# Mutations at the interface of a nanobody with a relaxase domain

The nanobody covers a mostly helical surface near the N terminus of a Relaxase/Mobilisation nuclease domain from Bacillota, where aromatic and aliphatic side chains lie among charged ones.

Target sequence: MKSLSQDMENINTINKYREIYKYHKKNPEDKQFAEEYYSELSVYKIAAKEILENYKKLPNTKEILSKLDELQEKKNTLMQEYSLNKEQLSYLVQCEKNYKKYYGIDVER

Starting nanobody: QLQLVESGGGLVQAGGSMRLSCAASRNIGSDAVGWHRQAPGKQRELVAKIYRPSTSYADSVKGRFTISRDNTKNTVYLQMNSLKVEDTAVYYCAAVDLSAQRRYWGQGTQVTVSS

In silico complex, binder last:
């Protein structure tokens, strides 16, 4: 059984190159892309195979990998929403400061 | 949909430096972007590529060429140092829009290295 550190490295590789792999699978006629990204495609396939082999004794190995993909996409969406809300809050804080300055209100409280 | 325009090419003496620019019609920070070149009578070859933070180079240009990206300008650069006569070629920018599943090419810019 491989270490958890190796599993995390394989999962990181899968996440890093998933979109490269998807392009290759959907565009097999672009042989130049396959040559240009041969190394990335190769490490993706190895990492994916190792994860599936390490967990094939466990029920739902393919379901676990599919769930990880779903969770990563949800995480990305939530991070984007967080970034937008943070920018919005920063803008509102600046508006409050400008309003208090215009009316002479002490901002220290 | 995606337009790529190369610039910065021209004539340069061997040992010199030159920077190529690939201006895109939209942000390409998530695209797989590469510089290719085609010398007369030869096949087009990948010279450098950038995807997310990772970069990679052909062996013939390692240590001399640097690919970089400025997302605020939608532009990818190729800094070429210690140029050799064999670097003479038309240089093309290419981007793969991984979301739209399409590859786009620029029209190319000529680089000529004289001895």
């Amino acid at each position: 059984m491989k270490s958890l550190s190796q599993d995390m490295e394989n999962i990181n590789t899968i996440n890093k190159y998933r979109e490269i792999y998807k392009y290759h699978k959907k565009n097999p006629e672009d042989k130049q892309f396959a040559e240009e990204y041969y190394s990335e495609l190769s490490v993706y396939k190895i990492a994916a195979k190792e994860i599936l082999e390490n967990y094939k004794k466990l029920p739902n190995t393919k379901e676990i990998l599919s769930k990880l993909d779903e969770l990563q996409e949800k995480k990305n969406t939530l991070m984007q929403e967080y970034s937008l809300n943070k920018e919005q809050l920063s803008y509102l804080v600046q508006c409050e400061k400008n309003y208090k300055k215009y009316y002479g209100i002490d901002v220290e409280r | 949909q995606l337009q790529l325009v190369e610039s910065g090419g021209g004539l340069v003496q061997a040992g010199g430096s030159m920077r190529l620019s690939c201006a895109a019609s939209r942000n390409i920070g998530s695209d797989a972007v590469g510089w290719h070149r085609q010398a007369p009578g030869k096949q087009r070859e990948l010279v450098a590529k950038i995807y997310r933070p990772s970069t990679s180079y052909a062996d013939s240009v390692k240590g001399r060429f640097t690919i970089s990206r400025d997302n605020t300008k939608n532009t990818v650069y190729l800094q070429m140092n210690s140029l050799k006569v064999e670097d003479t070629a038309v240089y093309y920018c290419a981007a793969v829009d991984l979301s739209a599943q399409r590859r786009y090419w620029g029209q190319g810019t000529q680089v000529t290295v004289s001895s």

All structures and binding effects described here are predicted, and none is measured. Numbering runs sequentially along each chain and follows no antibody scheme.

The covered surface includes target I20, Y23, F33, E36, Y37 and E40 in helices, with N27 and D30 in a connecting loop. Each mutant is made from, and compared with, the best design so far, called the incumbent.

## Y51D

Binder Y51, in CDR2, rests against target I20. With Y51D, the nanobody likely ranks below the incumbent as a binder. No reliable pose emerges, but a short, charged aspartate is plausibly a poor partner for isoleucine.

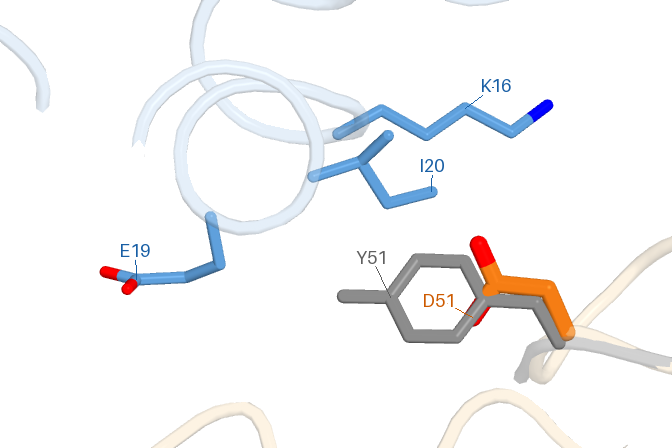
Y51D is shown with the old side chain in gray, the new one in orange, and target K16, E19 and I20 in blue. Here and below, any dashes link polar atoms that lie close in one sampled model; the text counts only contacts that most of the models share.

## P53D and S99R

Neither P53 in CDR2 nor S99 in CDR3 contacts the target consistently. The pair P53D and S99R is predicted to outperform the incumbent, and both mutations are carried forward. D53 forms a salt bridge with target K16, R99 finds no steady partner, and framework H36 loses its contact with target E36. The new charge pair may explain the gain, although this mutant cannot separate the two mutations.

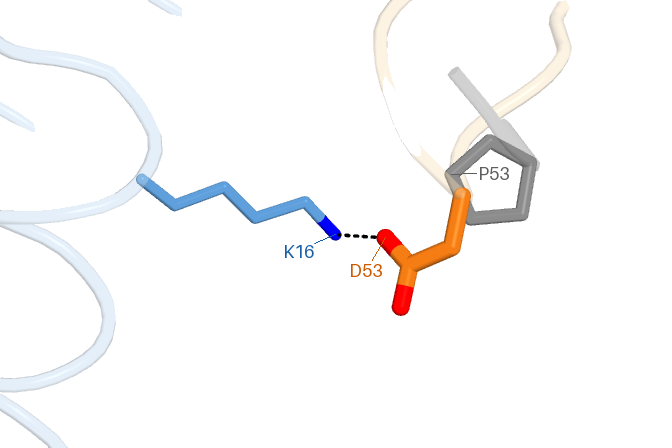
P53D is shown beside target K16.

## Y51T

In the new incumbent, binder Y51 lies against target Y17 and I20. The Y51T mutant performs worse than the incumbent in the prediction. Its placement is uncertain, but threonine, like aspartate, probably lacks the reach to cover these residues.

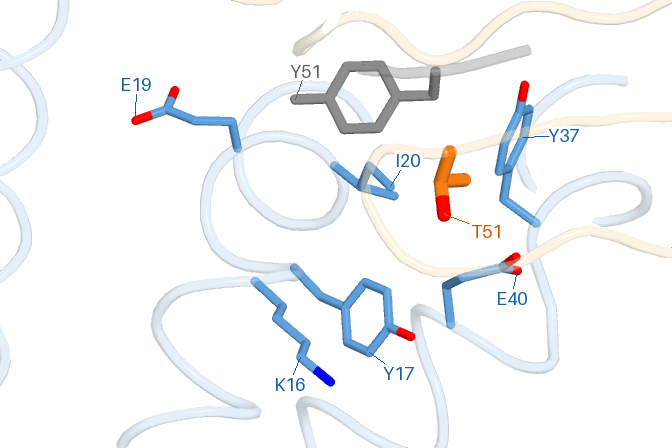
Y51T is shown among target residues including Y17, I20 and Y37.

## R103W

R103, in CDR3, forms salt bridges with target D30 and E36. R103W seems to diminish predicted affinity sharply. The mutant cannot be placed with confidence, though a bulky, neutral ring presumably suits this acidic patch poorly.

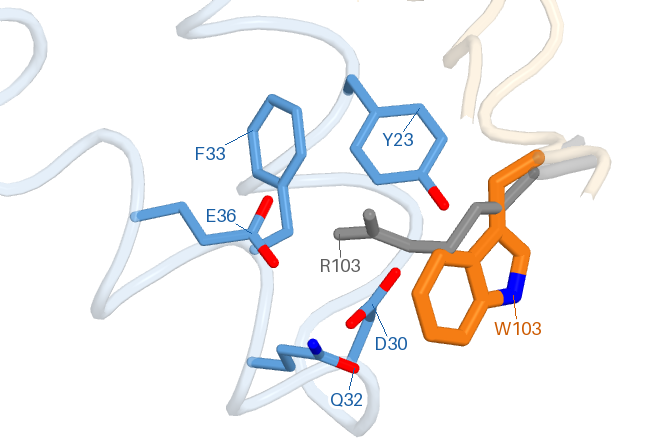
R103W is laid onto the earlier design's pose near target D30, F33 and E36.

## K49V

K49, in CDR2, hydrogen-bonds to the backbone of target E36, lies along Y37 and pairs with E40. Should K49V be adopted, the target is expected to be held far more weakly. There is no dependable pose to inspect, but valine has neither the length nor the charged amine on which those interactions appear to rely.

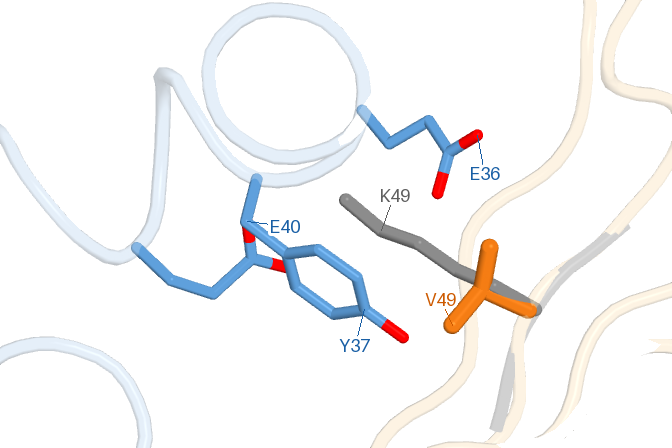
K49V is laid onto the earlier design's pose beside target E36, Y37 and E40.

## S54F

S54, in CDR2, hydrogen-bonds to target K16 and Y17. With S54F, the binder likely ranks alongside the incumbent, which is retained. F54 leans on target K16, while binder D53 loses its salt bridge to that lysine and binder Y51 parts from target Y17. The new packing may roughly offset these losses.

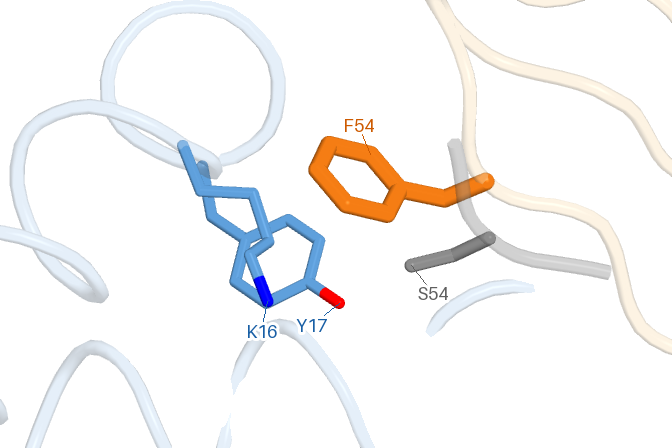
S54F is shown with target K16 and Y17.

## R52G

R52, in CDR2, only grazes target N15 and K16. R52G is predicted to match the incumbent and is not taken up. Glycine makes no lasting contact, which suggests that the arginine contributes little.

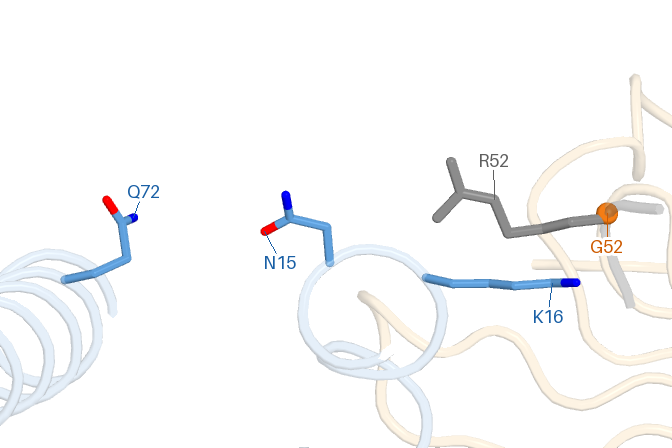
R52G is shown near target N15, K16 and Q72.

## Q101S

Q101, in CDR3, sits against target Y23 and K26 and hydrogen-bonds to N27. In the model, the Q101S mutant performs better than the incumbent and replaces it. Serine keeps the Y23 contact and the N27 hydrogen bond while giving up K26. A shorter side chain may make that bond with less loss of flexibility, though the contacts alone do not explain the gain.

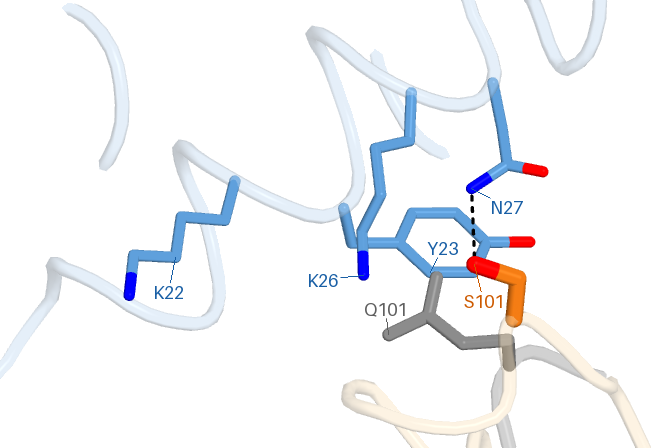
Q101S is shown with target K22, Y23, K26 and N27.

## V96F

V96, in CDR3, meets the rings of target Y23 and F33. V96F appears to reduce computed affinity greatly. Phenylalanine keeps both partners and also reaches target Y37, but binder R103 loses its salt bridge to target D30. The larger ring probably crowds the site and disturbs its neighbours, so added contact need not mean a better fit.

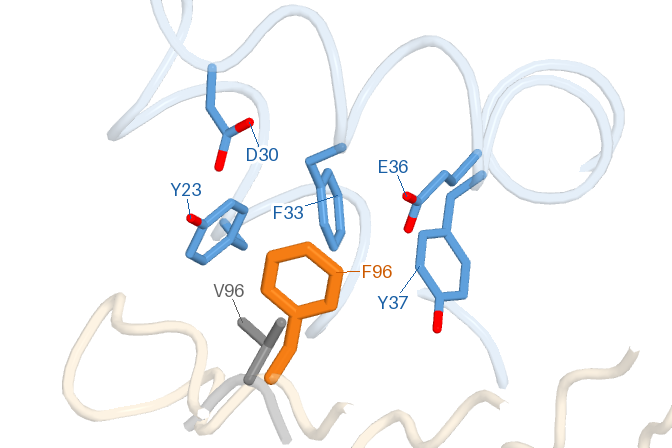
V96F is shown among target Y23, D30, F33, E36 and Y37.

## Y51K and R102H

Binder Y51 covers target Y17 and I20, while R102 in CDR3 merely brushes target Y23. Should Y51K and R102H be adopted, the predicted hold on the target would be much weaker.

The pose shifts, and K51 engages the backbone of target E36 together with Y37 and E40. Binder K49 leaves that backbone and Y37 and pairs with target E35. Framework L46 loses target E36, binder A32 gains contact with it and a backbone hydrogen bond to target Y37, and H102 stays marginal. The new lysine may compete for the site of K49, although a contribution from R102H cannot be excluded.

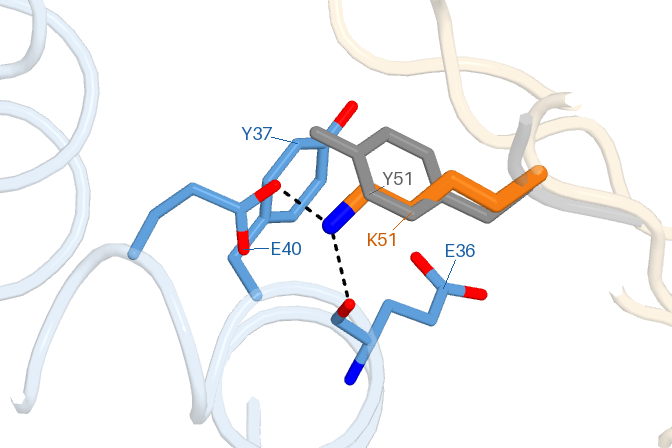
Y51K is shown near target E36, Y37 and E40, with the old binder laid onto the new pose.

## Y51F and S101P

Binder Y51 contacts target Y17 and I20, and binder S101 touches target Y23 and hydrogen-bonds to N27. The mutant carrying Y51F and S101P is modelled to perform far worse than the incumbent. No trustworthy pose results. Both mutations remove a hydroxyl, and proline also constrains the CDR3 backbone, so either or both could be responsible.

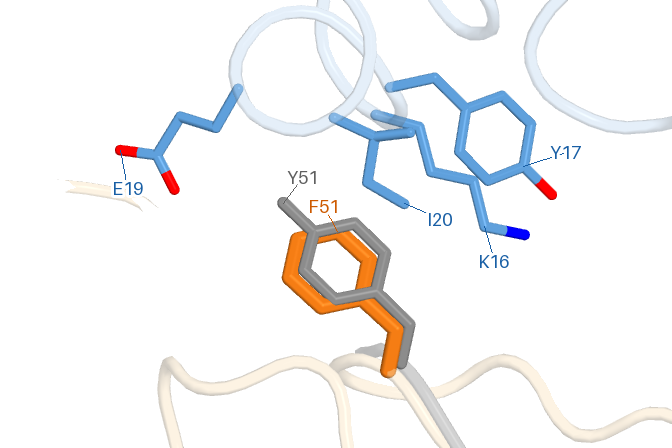
Y51F is shown with target K16, Y17, E19 and I20.

## R52K and L98V

Binder R52 skims target N15, K16 and Q72, whereas L98 in CDR3 nestles among target E19, I20, Y23 and F33. Together, R52K and L98V seem to lower predicted affinity severely.

V98 retains only E19, and K52 hydrogen-bonds to the backbone of target K16. Binder S101 loses its bond to target N27, while binder H36 and R103 gain packing against target E36 and F33, respectively. Since position 52 tolerates even glycine, shortening the leucine is the likelier cause, though it is not tested alone.

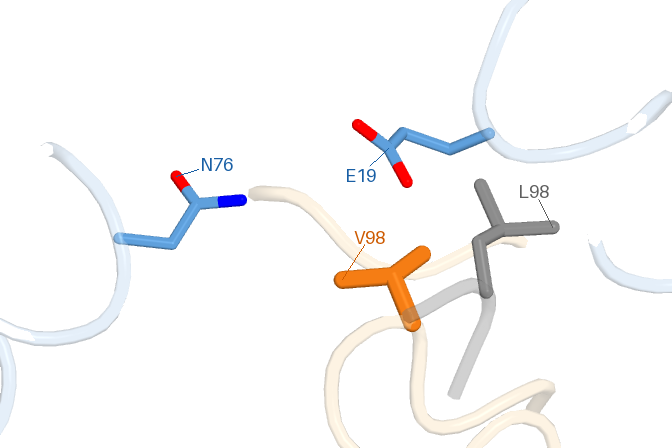
L98V is shown near target E19 and N76, with the old binder laid onto the new pose.

## D53I

Binder D53 forms a salt bridge with target K16. With D53I, the nanobody likely falls below the incumbent in predicted binding. Isoleucine, like the original proline, has no stable contact, which supports the inference that the charge pair is useful.

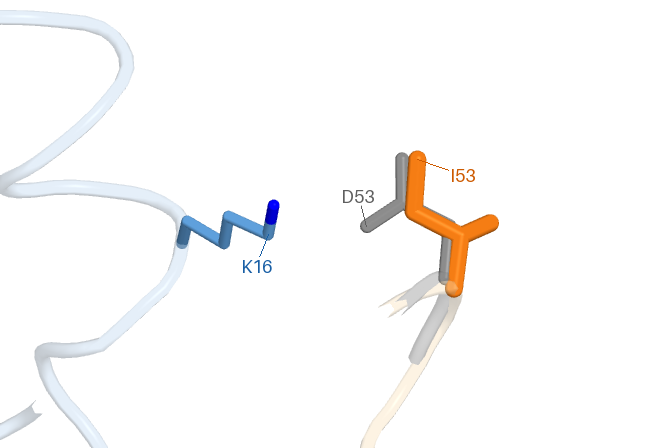
D53I is shown beside target K16, with the old binder laid onto the new pose.

## A32V

A32, in CDR1, abuts target Y37. A32V is predicted to underperform the incumbent by a wide margin. Valine touches target I20 as well as Y37, so lost contact is no explanation. The branched side chain may be too large for the space.

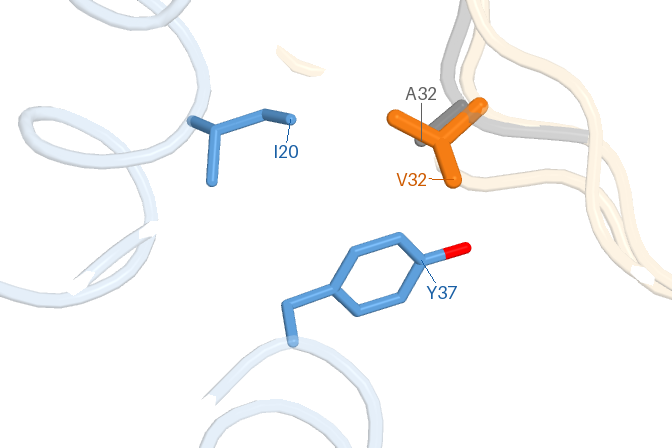
A32V is shown with target I20 and Y37.

## R103K

Binder R103 pairs with target D30 and E36. Against the target, the R103K mutant is computed to perform better than the incumbent, and it is carried forward. Lysine keeps only the D30 salt bridge, so the contacts do not account for the improvement. Taken with R103W, the result suggests that this site suits a slender, positively charged side chain.

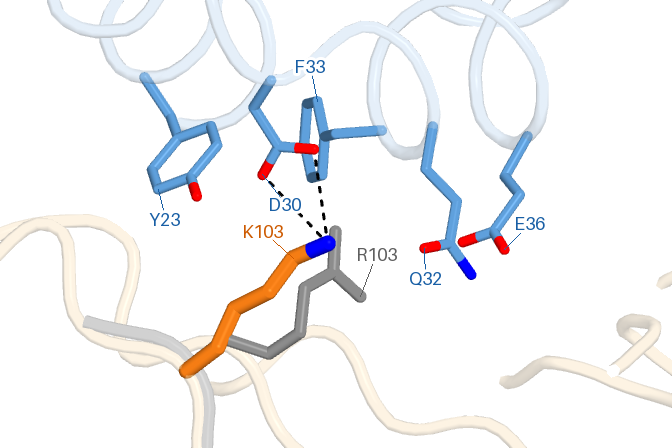
R103K is shown among target residues including D30, F33 and E36.

## L98H

Binder L98 lies among target E19, I20, Y23 and F33. L98H seems to cut modelled affinity steeply. The pose is unresolved, but a rigid, polar ring is probably a poor substitute for leucine in these largely hydrophobic surroundings.

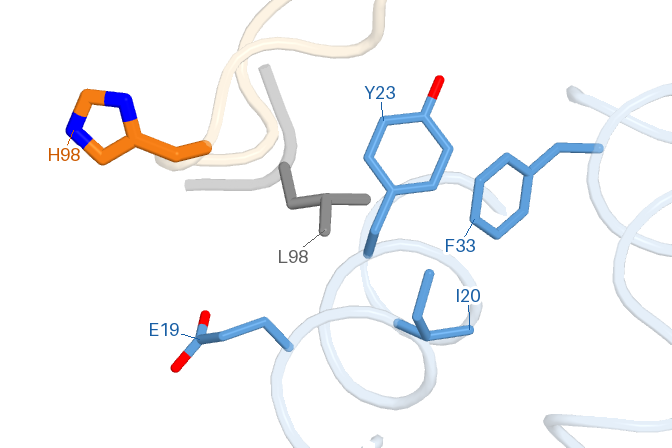
L98H is laid onto the earlier design's pose among target E19, I20, Y23 and F33.

## R52H

Binder R52 now rests on target K16. Should R52H be adopted, the target is expected to be held about equally tightly, so the incumbent stays. Histidine makes only glancing contact with K16, again suggesting that little depends on this side chain.

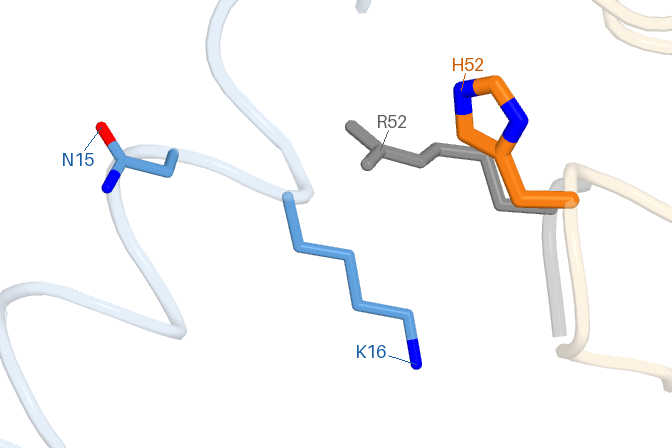
R52H is shown with target N15 and K16.

## The combination of P53D, S99R, Q101S and R103K

The best design overall carries these four mutations and ranks far above the start in predicted binding.

Final nanobody: QLQLVESGGGLVQAGGSMRLSCAASRNIGSDAVGWHRQAPGKQRELVAKIYRDSTSYADSVKGRFTISRDNTKNTVYLQMNSLKVEDTAVYYCAAVDLRASRKYWGQGTQVTVSS

Its interface is modelled with moderate confidence. Here binder R99 forms a salt bridge with target E19, binder Y51 hydrogen-bonds to the backbone of target K16, and framework H36 and L46 both contact target E36.

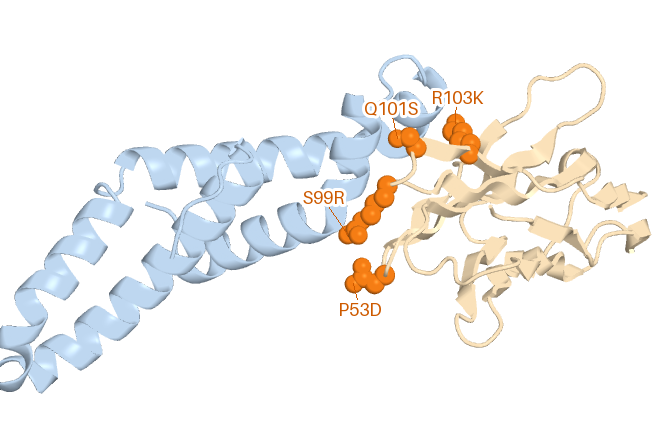
The final complex is shown with the target in pale blue, the binder in pale orange, and side chains that differ from the start as orange spheres.

## What the predictions favor at this surface

The predictions favor a closely fitted core: binder A32 against target Y37, Y51 over target Y17 and I20, and V96 and L98 against target Y23 and F33. These positions appear to need, respectively, a very small side chain, a large aromatic one, and aliphatic ones of just their present size.

Around the core, they favor complementary charges, with binder K49 facing target E40, D53 facing target K16, and K103 facing target D30. R99 may help at target E19, though its effect is never isolated. Serine is preferred to glutamine at binder position 101, beside target N27, while positions 52 and 54 tolerate the single mutations tried.

The predictions argue against added bulk at binder positions 32 and 96, short polar residues at 51, and removal of the charges at 49, 53 or 103. They also disfavor histidine at 98 and, less certainly, valine at 98 and lysine at 51.